A lysine lying near an aspartate and a tyrosine marked the binding site on the target, a DUF6314 domain-containing protein from Rhodobacterales. The binder was a 118-residue nanobody, and each mutant was compared with the incumbent, the best design so far. Nothing was measured: all structures and effects on binding were computed.

Target sequence: MLTLADFAGTWRLHRTIEDHLGPPGRFEGVASLRPEGDGLRYREDGVLRLGDGPAMAAHRDYLWHHAGDLIEVRFPDGRPFHAFRPEGCAPGTDHPCGLDLYRVTYDVTAWPAWGTEWVVTGPAKDYRMRSAYRRA

Starting nanobody, numbered sequentially rather than by an antibody scheme: EVQLVESGGGLVQPGGSLRLSCAASDYDVSDNHTGWYRQAPGKGREFVAAITDVDLTIYADSVKGRFTISRDNSKNTVYLQMNSLRAEDTAVYYCAALRGIFLEPDYWGQGTQVTVSS

Predicted complex (target, then binder):
Amino acid sequence: MLTLADFAGTWRLHRTIEDHLGPPGRFEGVASLRPEGDGLRYREDGVLRLGDGPAMAAHRDYLWHHAGDLIEVRFPDGRPFHAFRPEGCAPGTDHPCGLDLYRVTYDVTAWPAWGTEWVVTGPAKDYRMRSAYRRA
Amino acid sequence: EVQLVESGGGLVQPGGSLRLSCAASDYDVSDNHTGWYRQAPGKGREFVAAITDVDLTIYADSVKGRFTISRDNSKNTVYLQMNSLRAEDTAVYYCAALRGIFLEPDYWGQGTQVTVSS
Repeated sequence: MLTLADFAGTWRLHRTIEDHLGPPGRFEGVASLRPEGDGLRYREDGVLRLGDGPAMAAHRDYLWHHAGDLIEVRFPDGRPFHAFRPEGCAPGTDHPCGLDLYRVTYDVTAWPAWGTEWVVTGPAKDYRMRSAYRRA
Repeated sequence: EVQLVESGGGLVQPGGSLRLSCAASDYDVSDNHTGWYRQAPGKGREFVAAITDVDLTIYADSVKGRFTISRDNSKNTVYLQMNSLRAEDTAVYYCAALRGIFLEPDYWGQGTQVTVSS
């Protein structure tokens, strides 16, 4: 079973987006997990493209902490997002958001390569994001 | 009914800064994707920036590094901080509620004028 420290460092990030309500998307960038307090600060930066549209710069930040055997992921303001077991290929905890549902799977079976899949459903949302991470 | 009210526009010299606000009602900015578009005279509306309900922020290449989108959930408000303004940033700026992965505006505000002129 991996620990929080195993994720520290810099990762090349490739993401595909399958949107049932619009064009497909791709994201290419870099994710870093750097010590902050008693956890890690997750930051990703890159370029998003939807369909044949223009390149768009995109970034986000999260906070990662141990919660027992789980890793808890929070938004930068401390609000909970989800948690996952860093072992095998398993679902994390769901993230309900108004009438929408965000579901995640983490796959660490090919470590140090790892990935996520988010499935997002709701009245105005119907898409899937797959992210692949490799050491930079 | 969703309402989005922009404010903070005005006249500014090149190199200056403005902060736009989009106050939302009947629409929770923390649960939705919200964006800014702009329209210069005689042109179509173009994407400027968006923030998603999972805090992904997205920028058009023309504003990257100069504009920052943010959200205050306690005030149900989305902001656009515009720095290093240029004449080509002159436009009416619109807040928009977005569908899907931020592709289609569902609702628009009335807009706020930004004029960058020496």

Asp53Asn changed a CDR2 residue that touched target Cys97, hydrogen-bonded to Tyr102 and formed a salt bridge with Lys125, while lying near the like-charged Asp100. The predicted effect on affinity was strongly detrimental. Asn53 kept the Cys97 and Tyr102 contacts, but binder His33 lost touch with Lys125. Removing the only salt bridge to that lysine probably outweighed any relief from repulsion.

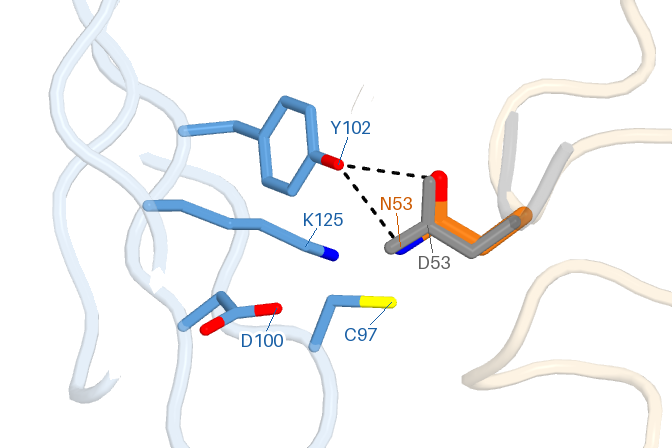
Asp53Asn, with the old side chain gray, the new one orange, and target Cys97, Asp100, Tyr102 and Lys125 blue. The close-ups each come from a single predicted structure, whose polar contacts are dashed; the description keeps to bonds found in a majority of the models.

Asp53Asn was next paired with Ile58Thr, at a CDR2 residue resting against target Leu48 and Met56. Predicted affinity went sharply down. No reliable pose emerged, but a polar threonine on this hydrophobic patch may have compounded the loss of charge.

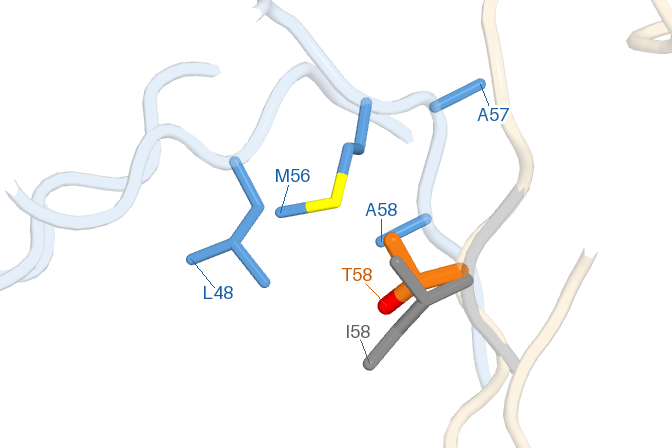
Ile58Thr, overlaid on the earlier pose, near target Leu48 and Met56.

Thr57Lys replaced a CDR2 residue that hydrogen-bonded to target His59 through both backbone and side chain. The predicted consequence was strengthened binding, and this mutant became the incumbent. Lys57 kept the backbone bond and lay against His59, suggesting that packing by a longer side chain could replace the hydroxyl's bonds.

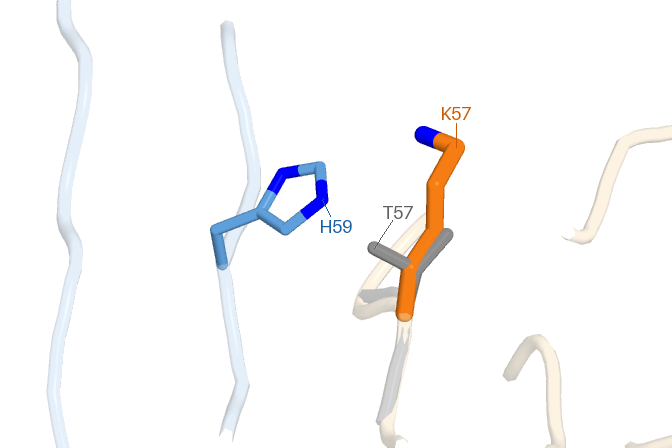
Thr57Lys beside target His59.

Asp31Thr altered a CDR1 residue that touched target Cys97 and bonded through its backbone to Lys125. It left the nanobody an about equally good binder in the model and was not kept. Thr31 made both contacts, which apparently needed no carboxylate.

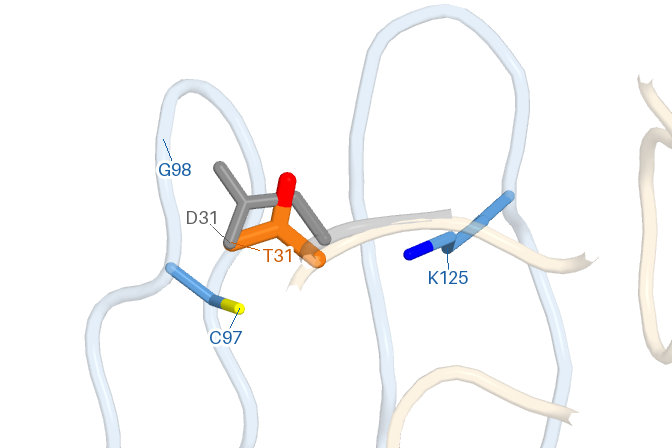
Asp31Thr with target Cys97, Gly98 and Lys125.

Lys57Tyr and Arg99Asp changed the residue against target His59 and a CDR3 residue that grazed target Ala124. With both made, binding was predicted to be comparable, and the incumbent stayed. Tyr57 preserved the backbone bond and packing, plausibly explaining the tolerance, while Asp99 remained peripheral. Binder Asp55 gained a salt bridge to target Arg79, and binder Leu56 lost contact with Ala58.

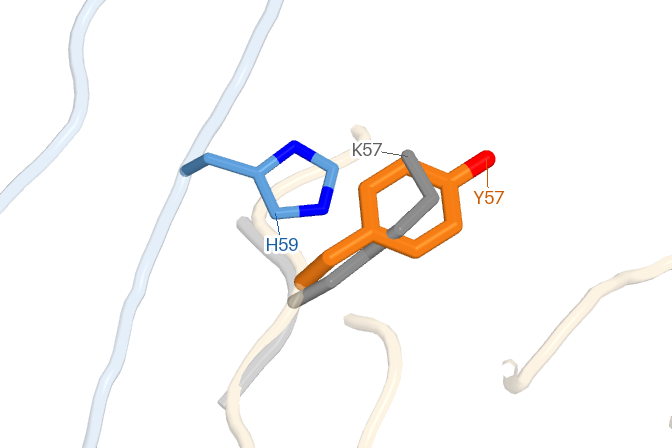
Lys57Tyr beside target His59.

Leu56His replaced a CDR2 leucine lying across target Ala58, His59 and Arg60. In this mutant, modelled recognition of the target was far poorer. His56 lost the His59 contact and the pose shifted, separating binder Asp31 from Cys97, removing Asp53's packing against Tyr102 and breaking Val54's backbone bond to Tyr62. The polar ring probably fitted badly enough to displace its neighbours.

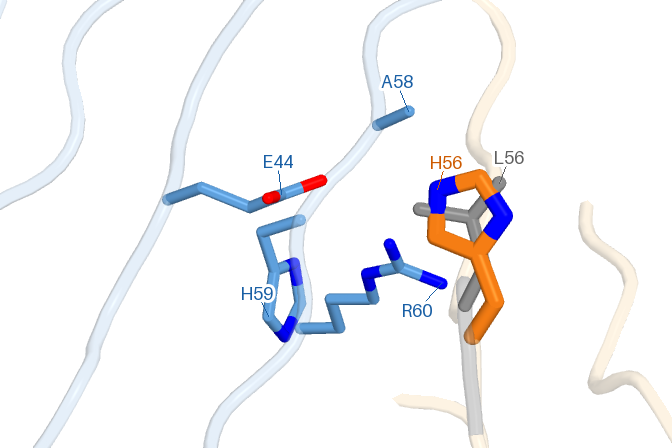
Leu56His with target Glu44, Ala58, His59 and Arg60.

Ile58Thr, facing target Leu48 and Met56, was combined with Phe102Leu, at a CDR3 residue touching target Pro23. The expected effect on affinity was severely detrimental. Without a dependable pose neither change could be singled out, although added polarity at position 58 was again a possible cause.

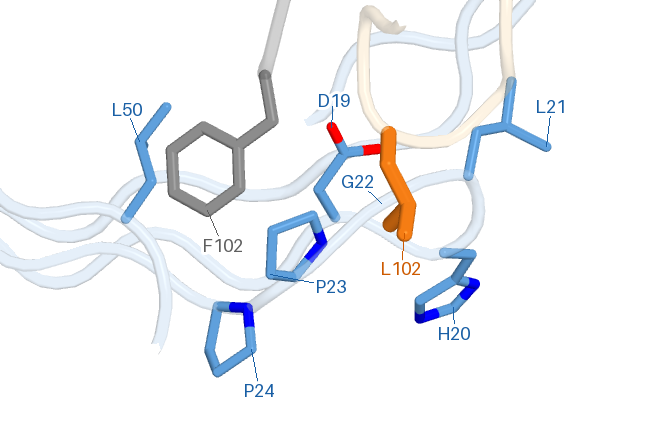
Phe102Leu, overlaid on the earlier pose, near target Asp19, Pro23 and Leu50.

Arg99Trp and Phe102His changed two CDR3 residues, one brushing target Ala124 and the other resting on Pro23. Computed affinity fell steeply. The nanobody could not be placed with confidence, so no contacts were available to explain the loss.

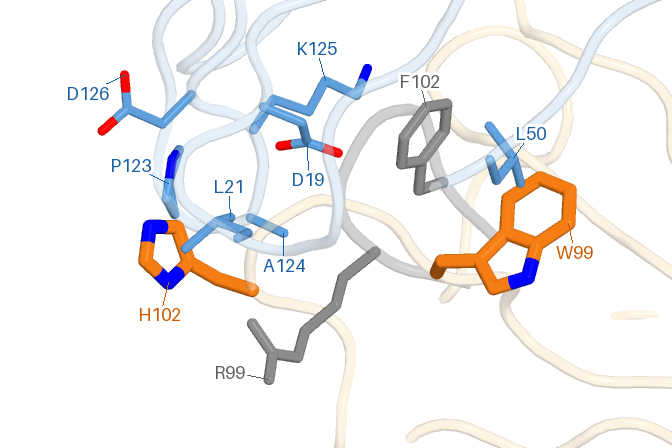
Arg99Trp and Phe102His, overlaid on the earlier pose, near target Asp19, Leu50 and Ala124.

Glu104Gln neutralised a CDR3 residue in marginal contact with target Leu21 and Pro23. The predicted consequence was preserved binding, and the change was not carried forward. Gln104 hydrogen-bonded to the Leu21 backbone, but at the rim of an interface such a bond may merely replace one to water.

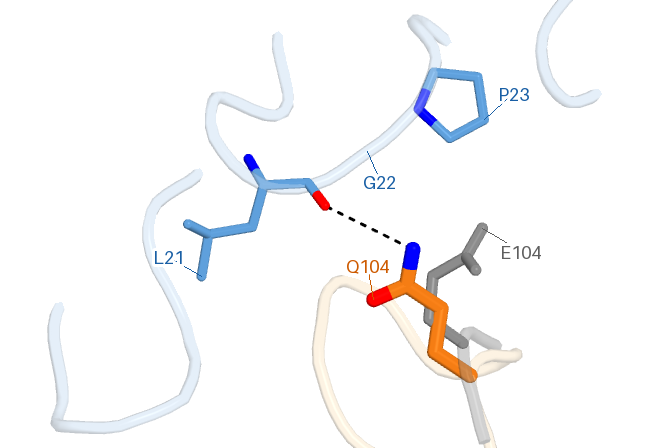
Glu104Gln with target Leu21, Gly22 and Pro23.

Lys57Tyr was then combined with Arg99Gly, at the residues that lay against target His59 and skimmed Ala124. The pair left predicted binding about as good as before and was not adopted. Tyr57 held the His59 contacts, Gly99 made no lasting contact, and binder Asp55 again paired with target Arg79. The Arg99 side chain seemed to contribute little.

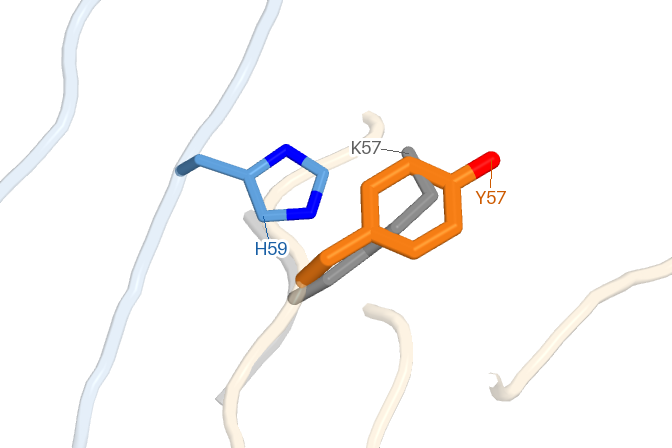
Lys57Tyr shown with target His59.

Asp53Gly, Val54Leu and Leu56Ala changed three CDR2 residues. Asp53 had engaged target Tyr102 and Lys125, Val54 had touched Phe81 and Tyr102 and bonded through its backbone to Tyr62, and Leu56 had spanned Ala58 to Arg60. With all three made, binding was expected to be poorer. Leu54 added contact with target Phe75, but Gly53 only grazed that ring and Ala56 reached only Arg60. The lost salt bridge and packing probably outweighed any gain.

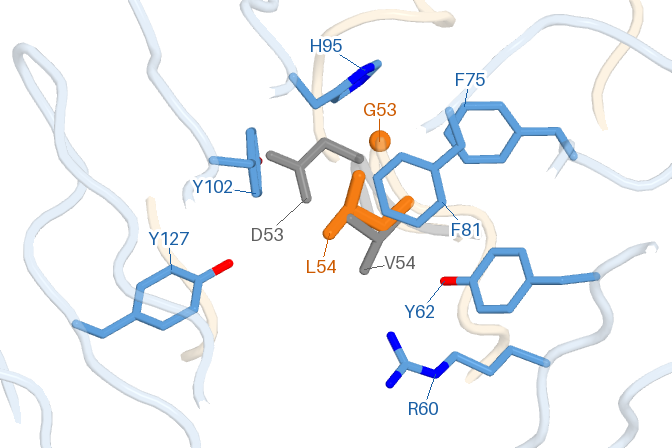
Val54Leu and Asp53Gly with target Tyr62, Phe75, Phe81 and Tyr102.

Val54Ser and Leu56Ile replaced the valine against target Phe81 and Tyr102 and the leucine along Ala58 to Arg60. In this mutant, predicted recognition was poorer. Ser54 kept the backbone bond to Tyr62 and hydrogen-bonded to Arg60 but left the aromatic rings, while Ile56 touched only Arg60. Binder Asp53 gained packing against Lys125, yet the new contacts apparently did not repay the lost hydrophobic ones.

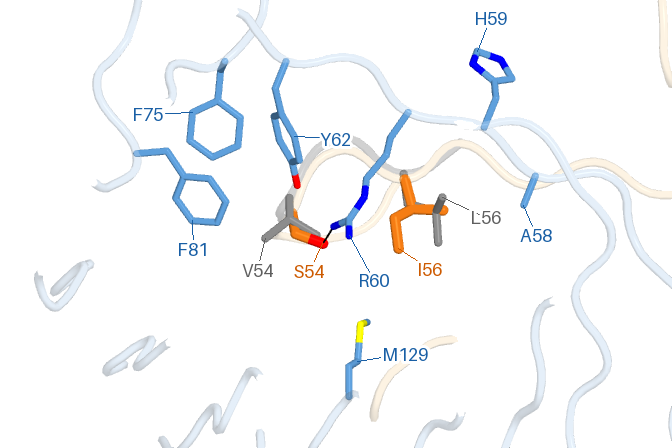
Val54Ser and Leu56Ile with target Ala58, Arg60, Tyr62 and Phe81.

His33Asp and Ile58Val changed a CDR1 residue touching target Lys125 and the isoleucine on Leu48 and Met56. The predicted effect on affinity was beneficial, and the double mutant became the incumbent. Asp33 formed a second salt bridge to Lys125 and Val58 retained both hydrophobic contacts, although binder Leu56 lost touch with target Ala58. The new charge pair was the likelier cause, but neither change was tested alone.

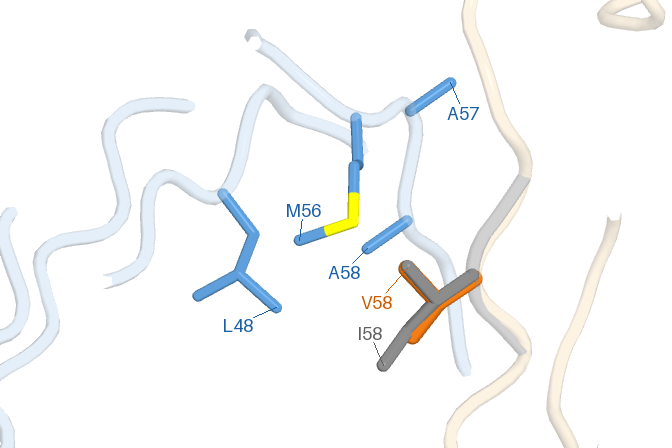
Ile58Val with target Leu48, Met56, Ala57 and Ala58.

Tyr59Glu altered a CDR2 residue paired backbone to backbone with target Ala57. Predicted affinity stayed essentially flat, and the incumbent was retained. Glu59 kept the pairing and added a hydrogen bond to target His59, while binder Phe102 exchanged Leu50 for Asp19, Gly22 and Pro23. The backbone appeared to matter more here than the side chain.

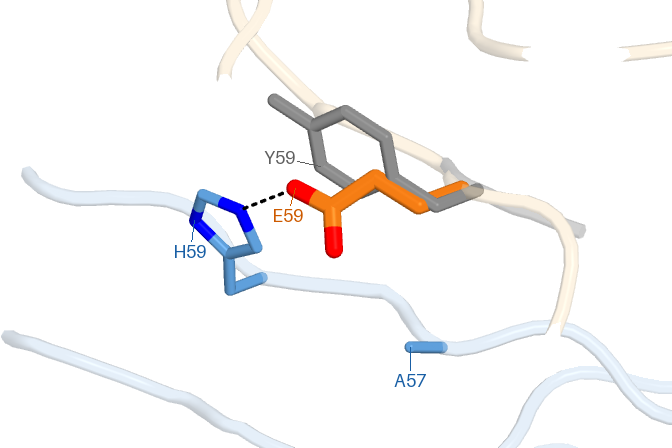
Tyr59Glu with target Ala57 and His59.

Asp53Asn was combined with Ile101Leu and Phe102Gln. Asp53 had bridged to target Lys125 close to Asp100; in CDR3, Ile101 had touched target Ile17 and Tyr127, and Phe102 had touched Leu48 and Leu50. The computed consequence was strengthened binding, and all three changes entered the incumbent. Asn53 hydrogen-bonded to target Asp100 as well as Tyr102, Leu101 additionally reached Asp19 and Leu50, and Gln102 lay against Pro23 and bonded to its backbone. Binder Asp31 lost its Cys97 contact. With Asp33 now serving Lys125, position 53 could plausibly give up its charge and turn a repulsion into a hydrogen bond, though the CDR3 changes may equally have supplied the gain.

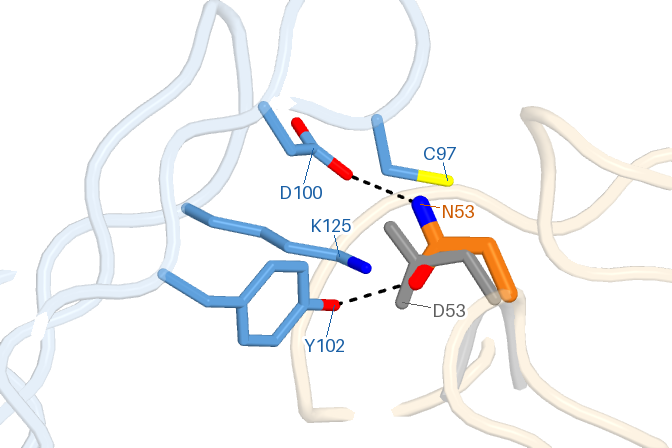
Asp53Asn with target Cys97, Asp100, Tyr102 and Lys125.

Leu56Pro and Gln102Tyr replaced the residues contacting target Arg60 and Pro23, respectively. They left the nanobody a much weaker binder in the model. The pose differed and Pro56 had no stable contact, although the binder's new tyrosine touched target Ile17, Leu48, Leu50, Tyr127 and Met129 and hydrogen-bonded to Asp19. Proline may have distorted CDR2, or tyrosine may have drawn the nanobody out of position.

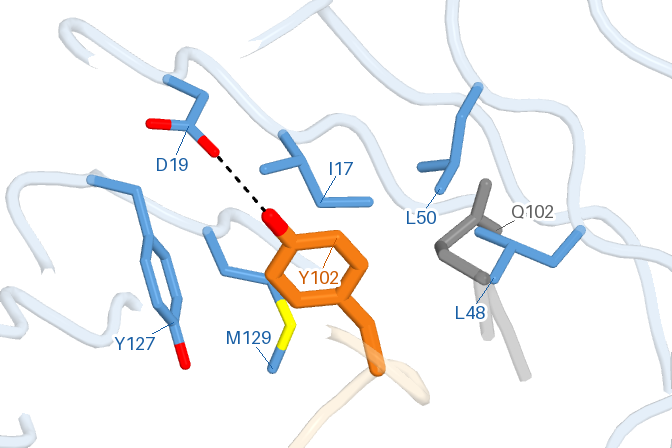
Gln102Tyr, with the old binder overlaid on the new pose, near target Ile17, Asp19, Leu50 and Tyr127.

The best design overall carried His33Asp, Asp53Asn, Thr57Lys, Ile58Val, Ile101Leu and Phe102Gln. It was predicted to bind far better than the starting nanobody, through a confidently modelled interface.

Final sequence: EVQLVESGGGLVQPGGSLRLSCAASDYDVSDNDTGWYRQAPGKGREFVAAITNVDLKVYADSVKGRFTISRDNSKNTVYLQMNSLRAEDTAVYYCAALRGLQLEPDYWGQGTQVTVSS

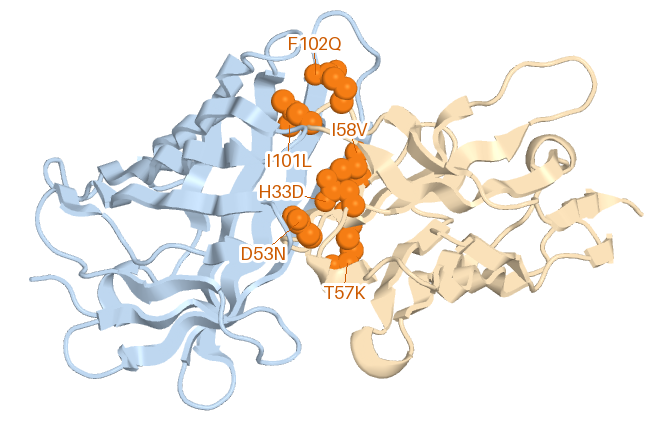
The final complex, with the target pale blue, the binder pale orange and side chains that differ from the start as orange spheres.

The predictions favoured a binder anchored by CDR2, with the backbones of positions 57 and 59 paired to target His59 and Ala57. Lysine or tyrosine served at 57. The better designs placed aliphatic side chains around that anchor: valine at 54 against target Phe75, Phe81 and Tyr102, leucine at 56 along Arg60, and valine or isoleucine at 58 on Leu48 and Met56. They also gave target Lys125 an acidic partner, best arranged as aspartate at 33 with a neutral asparagine at 53 beside target Asp100. In CDR3, the favoured combination put leucine at 101 against target Ile17, Leu50 and Tyr127 and glutamine at 102 against Pro23, while binder positions 31, 59, 99 and 104 tolerated some substitution. The predictions argued against leaving Lys125 without a salt bridge and against replacing Leu56. On the weaker evidence of combined changes, they also disfavoured small polar residues at 54 or 58, tryptophan at 99, and leucine, histidine or tyrosine at 102.